# Reshaping a nanobody against a Rap1a immunity domain

The target is a Rap1a immunity protein domain-containing protein from Bosea sp. 124, and the binder is a 126-residue nanobody. All structures and binding effects here are computed, and would need experiments to confirm them.

Target sequence: MSVFRANTIALYLPLYFLGALVIANDVSAQTLTAGVVMEKMEAGDRYTYVAGIVEGLAHARFVKDNKDTQGRACIYTWFYDDKATLPKIYAAFEKYPGTLPGAVVGALAATKCGV

Starting nanobody: DVQLVESGGGLVQAGGSLRLSCAASGFTVEDYFMYWGRQAPGKGREWVSGIVKNVDVTAYASSVKGRFTISRDNAKNTLYLQMNNLKPEDTALYYCVKRTDTRFLSFYSVNDDDYWGQGTQVTVSS

Modelled complex:
Amino acid sequence: MSVFRANTIALYLPLYFLGALVIANDVSAQTLTAGVVMEKMEAGDRYTYVAGIVEGLAHARFVKDNKDTQGRACIYTWFYDDKATLPKIYAAFEKYPGTLPGAVVGALAATKCGV
Amino acid sequence: DVQLVESGGGLVQAGGSLRLSCAASGFTVEDYFMYWGRQAPGKGREWVSGIVKNVDVTAYASSVKGRFTISRDNAKNTLYLQMNNLKPEDTALYYCVKRTDTRFLSFYSVNDDDYWGQGTQVTVSS
């Protein structure tokens, strides 16, 4: 009985070190977060990057809607034809700098165009 | 009926300035991705500068960054290119271009299938 308890404690110690190791080791890989987009990209590159996200979201919506174009068209109109959209996206990137840009843009598109 | 009429080219000494204008008709300039292209003698068409539809986001080729400024006057339906500190290598026929695609932006390349004006000549002497 006591030998198995010692093994149980030893197992938990490696799990604690693995948890700490995961936190410490993965710091070297830079995630392209909303804050990095705002800090590191020049304005033209930032716009092109965000437009790429929007094109992906629009195509995914078209597929999800079984090739119905209404949701895709809403996303295109929201991004390309509404002057207020880009400032709102950039403000959201500033407000949530640790978040993935696709998640931020996707949430804003869903607010305007549903899912 | 789409028309693009470029003007403001001419002969200028190195270090000088010119402002090109592109009067557009048959469409609203703000609704389209617009750019300036140029073609030097014996060379292909080169993308110079572009402006995003509906917002004031601009981009420049590395060879002109800091010297050229693209702008848009929506009230006059006119696109501009302010060219400062001109160099002999800026000598070219300059075109105002309307992108046909209303969604896809390509800042650093021309498309021969876009709508091109007739061009205005810029000649920079040393």

Numbering runs sequentially along each chain, without an antibody scheme.

The nanobody sits on a mostly helical surface. Its F33, V52, V57 and L105 gather around target Y47, while its F33, K53 and R103 lie against target Y80. Salt bridges join binder E30, K53 and K65 to target K83, D81 and E42, respectively.

Each mutant is built from, and compared with, the parent sequence: the best design up to that point.

## Y32H/F33H/T102S/R103G

Binder F33 rests against target Y47 and Y80, and binder R103 hydrogen-bonds to target Y76 and Y80. Binder T102 only grazes Y80, and Y32 has no lasting contact. Are these replacements tolerated without loss of affinity?

Result: No, predicted affinity drops sharply, and no reliable pose emerges. Lost contacts with the target's tyrosines are a plausible cause, though no single replacement can be blamed.

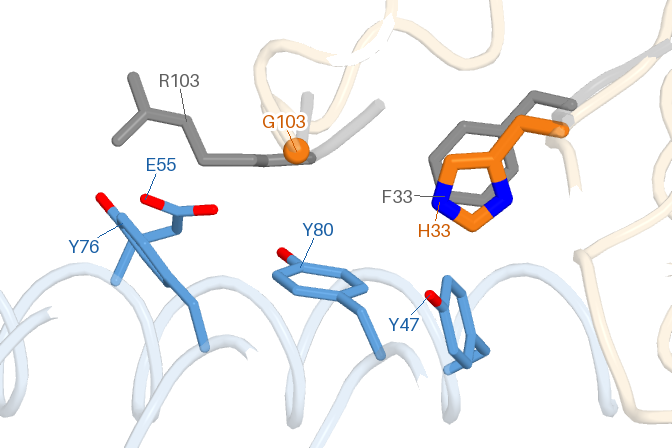
R103G and F33H near target Y47, E55, Y76 and Y80, with old side chains gray, new ones orange and target residues blue. The close-ups each come from a single predicted structure, whose polar contacts are dashed; the text follows the consensus of the predictions, so the two can differ.

## F33Y

In the binder's CDR1, F33 touches both target Y47 and Y80. Would you expect F33Y to loosen the binder's hold?

Result: No, the predicted hold is about the same, and the parent sequence stays. The tyrosine still meets Y47 and adds a hydrogen bond to it, but neither it nor binder K53 now packs against Y80. Gain and loss may cancel.

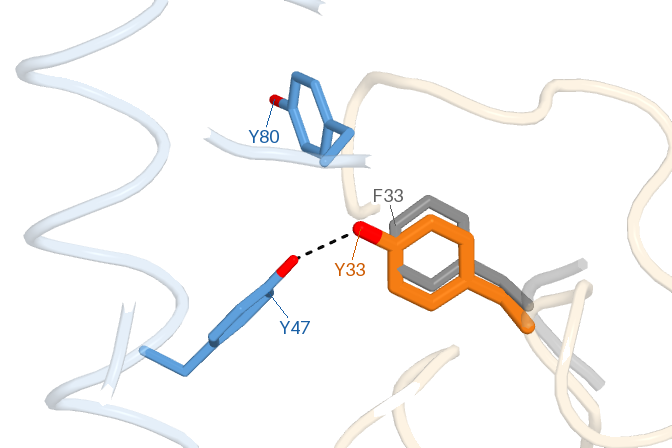
F33Y beside target Y47 and Y80.

## K53M

Binder K53, in CDR2, lies against target Y80 and pairs with target D81. What happens to affinity when K53M is introduced?

Result: Predicted affinity falls steeply, with no dependable placement on the target. Methionine is similarly long and flexible but uncharged, which suggests that the salt bridge matters.

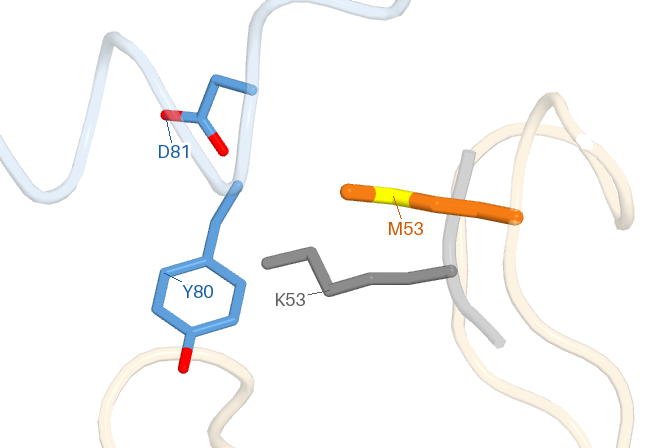
K53M beside target Y80 and D81.

## Y108R

Binder Y108, in CDR3, only brushes target D45. Quick sanity check on Y108R: gain, loss, or wash?

Result: A predicted gain, and Y108R joins the parent sequence. The arginine forms a salt bridge with D45, probably making better use of that acidic side chain. Elsewhere, binder R103 gains a salt bridge to target E55, while binder L105 leaves target Y47.

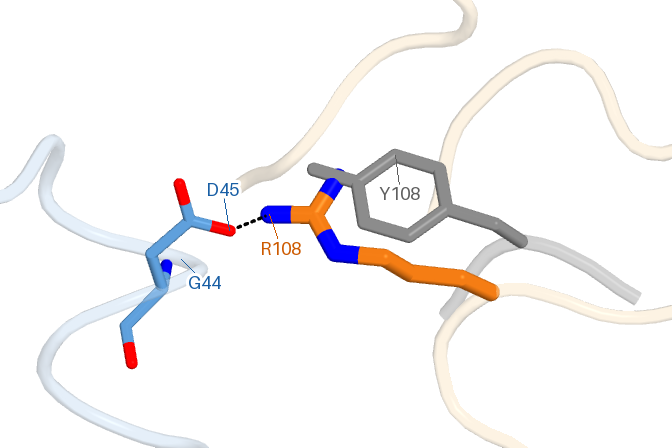
Y108R beside target G44 and D45.

## R103W

Binder R103 now pairs with target E55, hydrogen-bonds to Y76 and lies against Y76 and Y80. Could R103W boost binding?

Result: No, it is predicted to reduce binding greatly. Tryptophan still contacts both tyrosines but makes neither the salt bridge nor the hydrogen bond. Aromatic bulk apparently cannot replace arginine's polar chemistry.

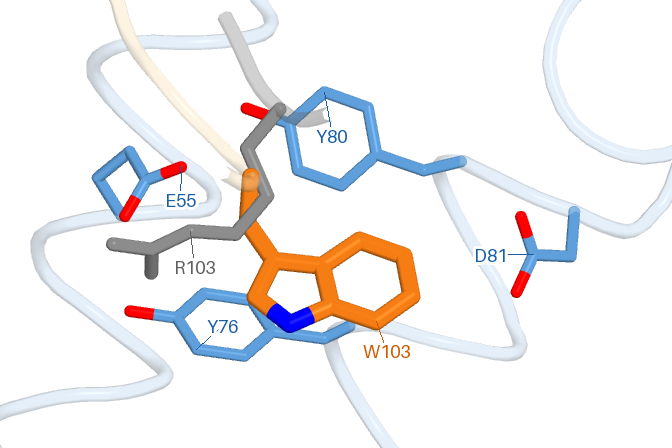
R103W among target E55, Y76, Y80 and D81.

## E30K/R103S/F104R/R108N

Binder E30, R103 and R108 form salt bridges with target K83, E55 and D45, respectively, and binder F104 sits on target T48 and A51. How does predicted affinity change with these replacements?

Result: It falls a long way, and the pose becomes uncertain. Removing those charge pairs, and putting a lysine opposite K83, could each contribute.

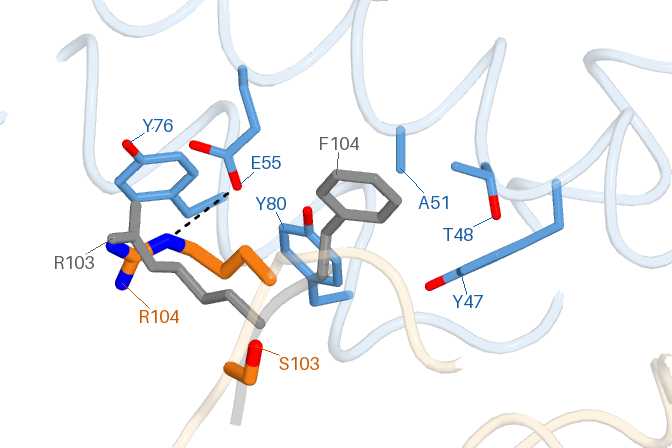
F104R and R103S near target Y47, T48, A51, E55, Y76 and Y80.

## K53E

Binder K53 supplies a positive partner for target D81. Is K53E tolerated without loss of affinity?

Result: No, the predicted loss is large, and no convincing complex forms. Glutamate probably repels D81, although the neutral K53M suggests that losing the positive charge is damaging enough.

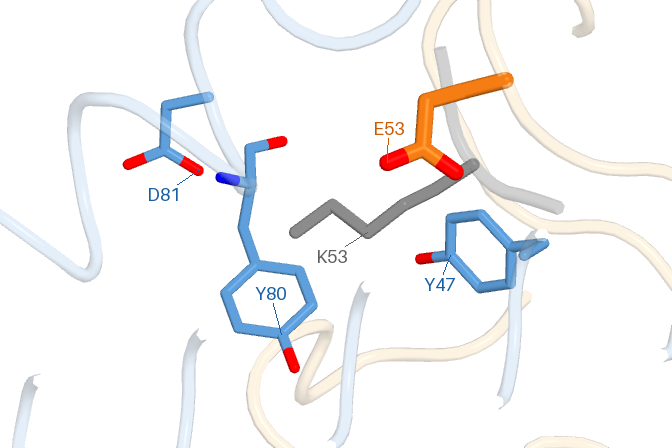
K53E near target Y47, Y80 and D81.

## R103A

The long side chain of binder R103 reaches target E55, Y76 and Y80. Would you expect R103A to loosen the hold?

Result: Yes, the modelled hold loosens greatly. Alanine touches Y80 and makes a backbone hydrogen bond to it, but seems too short to reach E55 or Y76.

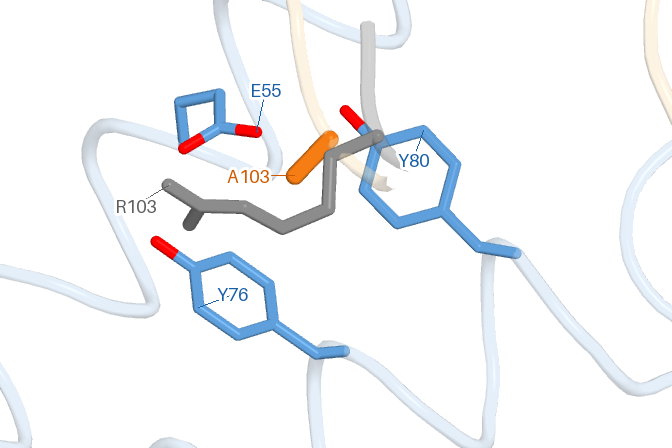
R103A beside target E55, Y76 and Y80.

## N54G/V57I/R103G/R108F

Binder N54 hydrogen-bonds to the backbone of target Y80 and touches K83, while binder V57 meets target A43. Binder R103 and R108 pair with target E55 and D45. What happens to affinity when all four are replaced?

Result: Computed affinity falls heavily, leaving no trustworthy pose. Losing both arginines may be sufficient, so this says little about N54G or V57I.

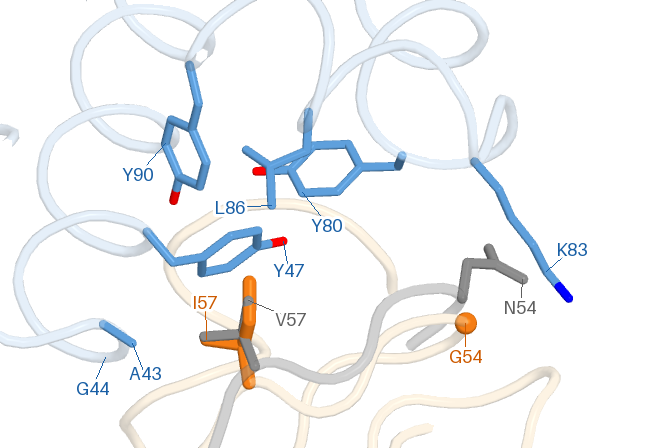
V57I and N54G near target A43, Y47, Y80, K83 and L86.

## V52L/V55Y/V57Q/R103K

Binder V52, V55 and V57 contact target Y47, L86 and A43, respectively, and binder R103 engages target E55, Y76 and Y80. Could these replacements boost binding?

Result: No, predicted binding is far weaker, with no settled pose. Lysine keeps the charge but lacks arginine's flat hydrogen-bonding tip, and larger CDR2 side chains may crowd the surface. This mutant cannot separate those explanations.

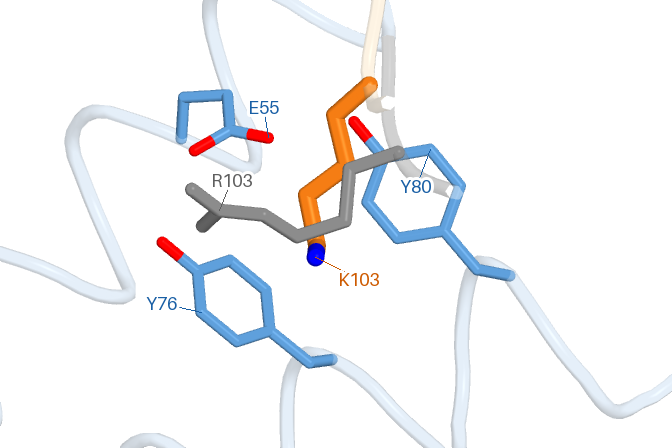
R103K beside target E55, Y76 and Y80.

## N54K

Binder N54 leans on target K83 and hydrogen-bonds to the backbone of Y80. How would you describe the change in predicted affinity from N54K?

Result: Predicted affinity rises, and N54K enters the parent sequence. Lysine gives up the hydrogen bond but lies against both D81 and K83 of the target, and binder V55 now reaches K83 too. Broader packing may explain the gain, as no new salt bridge appears.

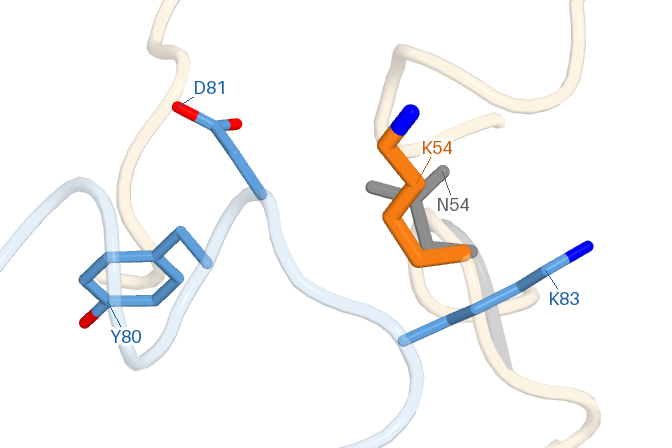
N54K beside target Y80, D81 and K83.

## F104H

Binder F104 now rests on target Y47 and T48, with a backbone hydrogen bond to Y80. What does F104H do to predicted affinity?

Result: It holds roughly steady, and the parent sequence keeps F104. Histidine makes no persistent contact, but binder L105 picks up target A51, perhaps compensating.

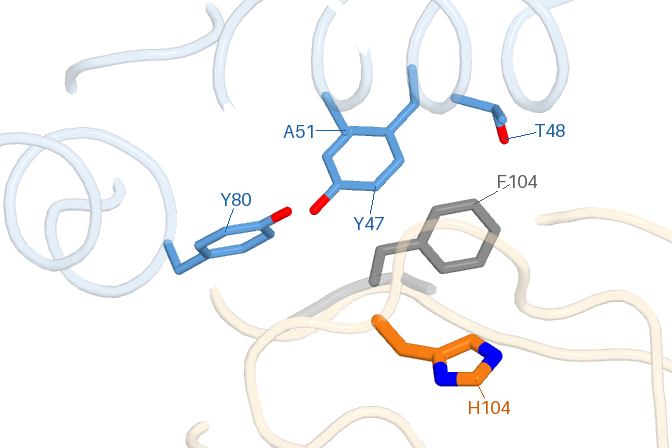
F104H near target Y47, T48, A51 and Y80.

## F33L/K54F/R103G/F107Y

Binder F33 contacts target Y47 and Y80, K54 contacts target D81 and K83, and R103 contacts target E55, Y76 and Y80. Binder F107 skims target G44 and T48. Are these replacements tolerated without loss of affinity?

Result: No, expected affinity is much lower, and the binder cannot be placed reliably. R103G is a suspect given the earlier mutants, but the others may contribute.

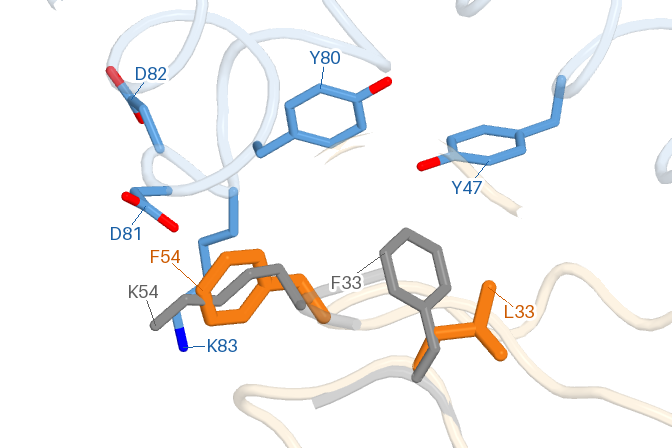
K54F and F33L near target Y47, Y80, D81, D82 and K83.

## V52L/V57L/R103A/R108Y

Binder V52 and V57 touch target Y47, with V57 also meeting A43. Binder R103 spans target E55, Y76 and Y80, while binder R108 now only grazes target D45. Would you expect these replacements to loosen the hold?

Result: Yes, the predicted hold is far looser, with no clear pose. R103A was very costly alone and could account for this.

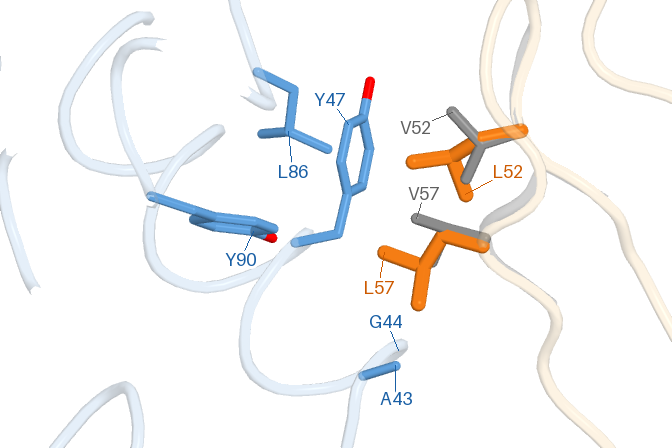
V57L and V52L laid onto the earlier design's pose, near target A43, G44, Y47, L86 and Y90.

## R103G

Binder R103 retains its salt bridge to target E55 and its contacts with Y76 and Y80. What happens to affinity when R103G is introduced alone?

Result: Predicted affinity falls sharply. Glycine hardly reaches E55 or Y80, binder F104 comes against E55, and binder V55 loses target L86. As with alanine and tryptophan, the likely cause is losing arginine's combination of reach, charge and hydrogen bonding.

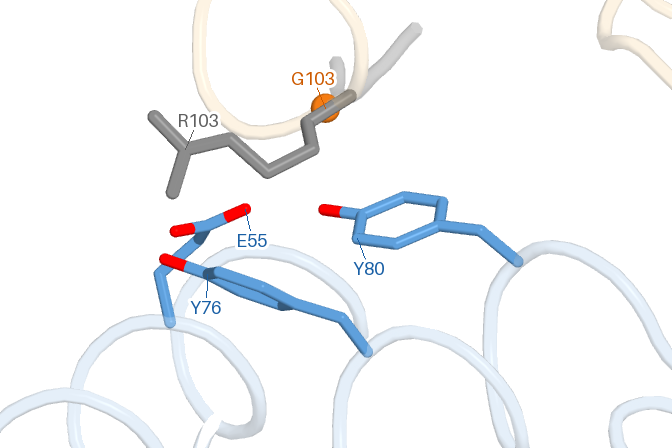
R103G beside target E55, Y76 and Y80.

## K54Y/D101A/F104H/L105P

Binder K54 lies against target D81 and K83, and binder F104 contacts target Y47, T48 and Y80. Binder D101 and L105 have no stable target contact. Quick check on this combination: gain, loss, or wash?

Result: A predicted gain, and all four replacements are kept. Y54 preserves the packing against D81 and K83, while A101 still has no steady contact. H104 and P105 make backbone hydrogen bonds to target Y47 and T48, respectively, and P105 nestles against target A51 and E55. Binder K53 adds a hydrogen bond to the Y80 backbone, binder F107 settles on target G44 and Y47, and binder V55 leaves K83.

Proline may steady CDR3 in a shape that fits the helix, but no replacement can take individual credit. F104H alone made little difference.

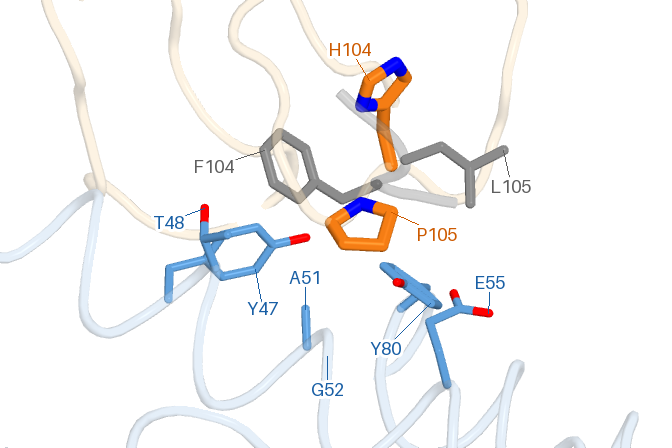
F104H and L105P near target Y47, T48, A51, G52, E55 and Y80.

## The final design: N54Y/D101A/F104H/L105P/Y108R

The best design overall has a confidently modelled interface and is predicted to bind far better than the starting nanobody.

Final sequence: DVQLVESGGGLVQAGGSLRLSCAASGFTVEDYFMYWGRQAPGKGREWVSGIVKYVDVTAYASSVKGRFTISRDNAKNTLYLQMNNLKPEDTALYYCVKRTATRHPSFRSVNDDDYWGQGTQVTVSS

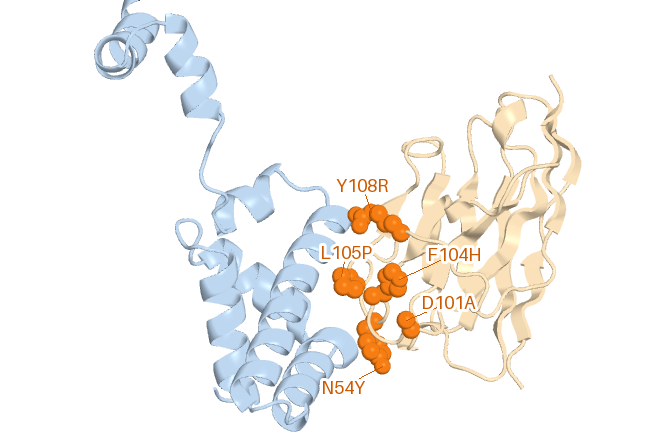
The whole final complex, with the target pale blue, the binder pale orange and side chains that differ from the start as orange spheres.

## What this target wants from a binder

The predictions favor positive side chains facing the target's acids: binder K53 at D81, and binder R108 at D45. They also strongly favor arginine at binder position 103, against target Y76 and Y80. Its salt bridge to E55 appears in intermediate designs but is not among the starting or final contacts, so charge is probably only part of its value. Binder E30 and K65 keep their pairings with target K83 and E42, though neither is tested alone.

Around target Y47, the favored designs keep an aromatic ring at binder position 33, where phenylalanine and tyrosine fare alike, along with V52, V57 and F107. Binder position 54 appears to suit a larger side chain lying against target D81 and K83. Binder H104 and P105 fit along the target's Y47 to E55 helix, with support only as part of a combination.

The predictions argue against neutralizing or reversing binder K53, and against exchanging binder R103 for something small or aromatic. Every mutant that replaces either residue has much weaker predicted binding.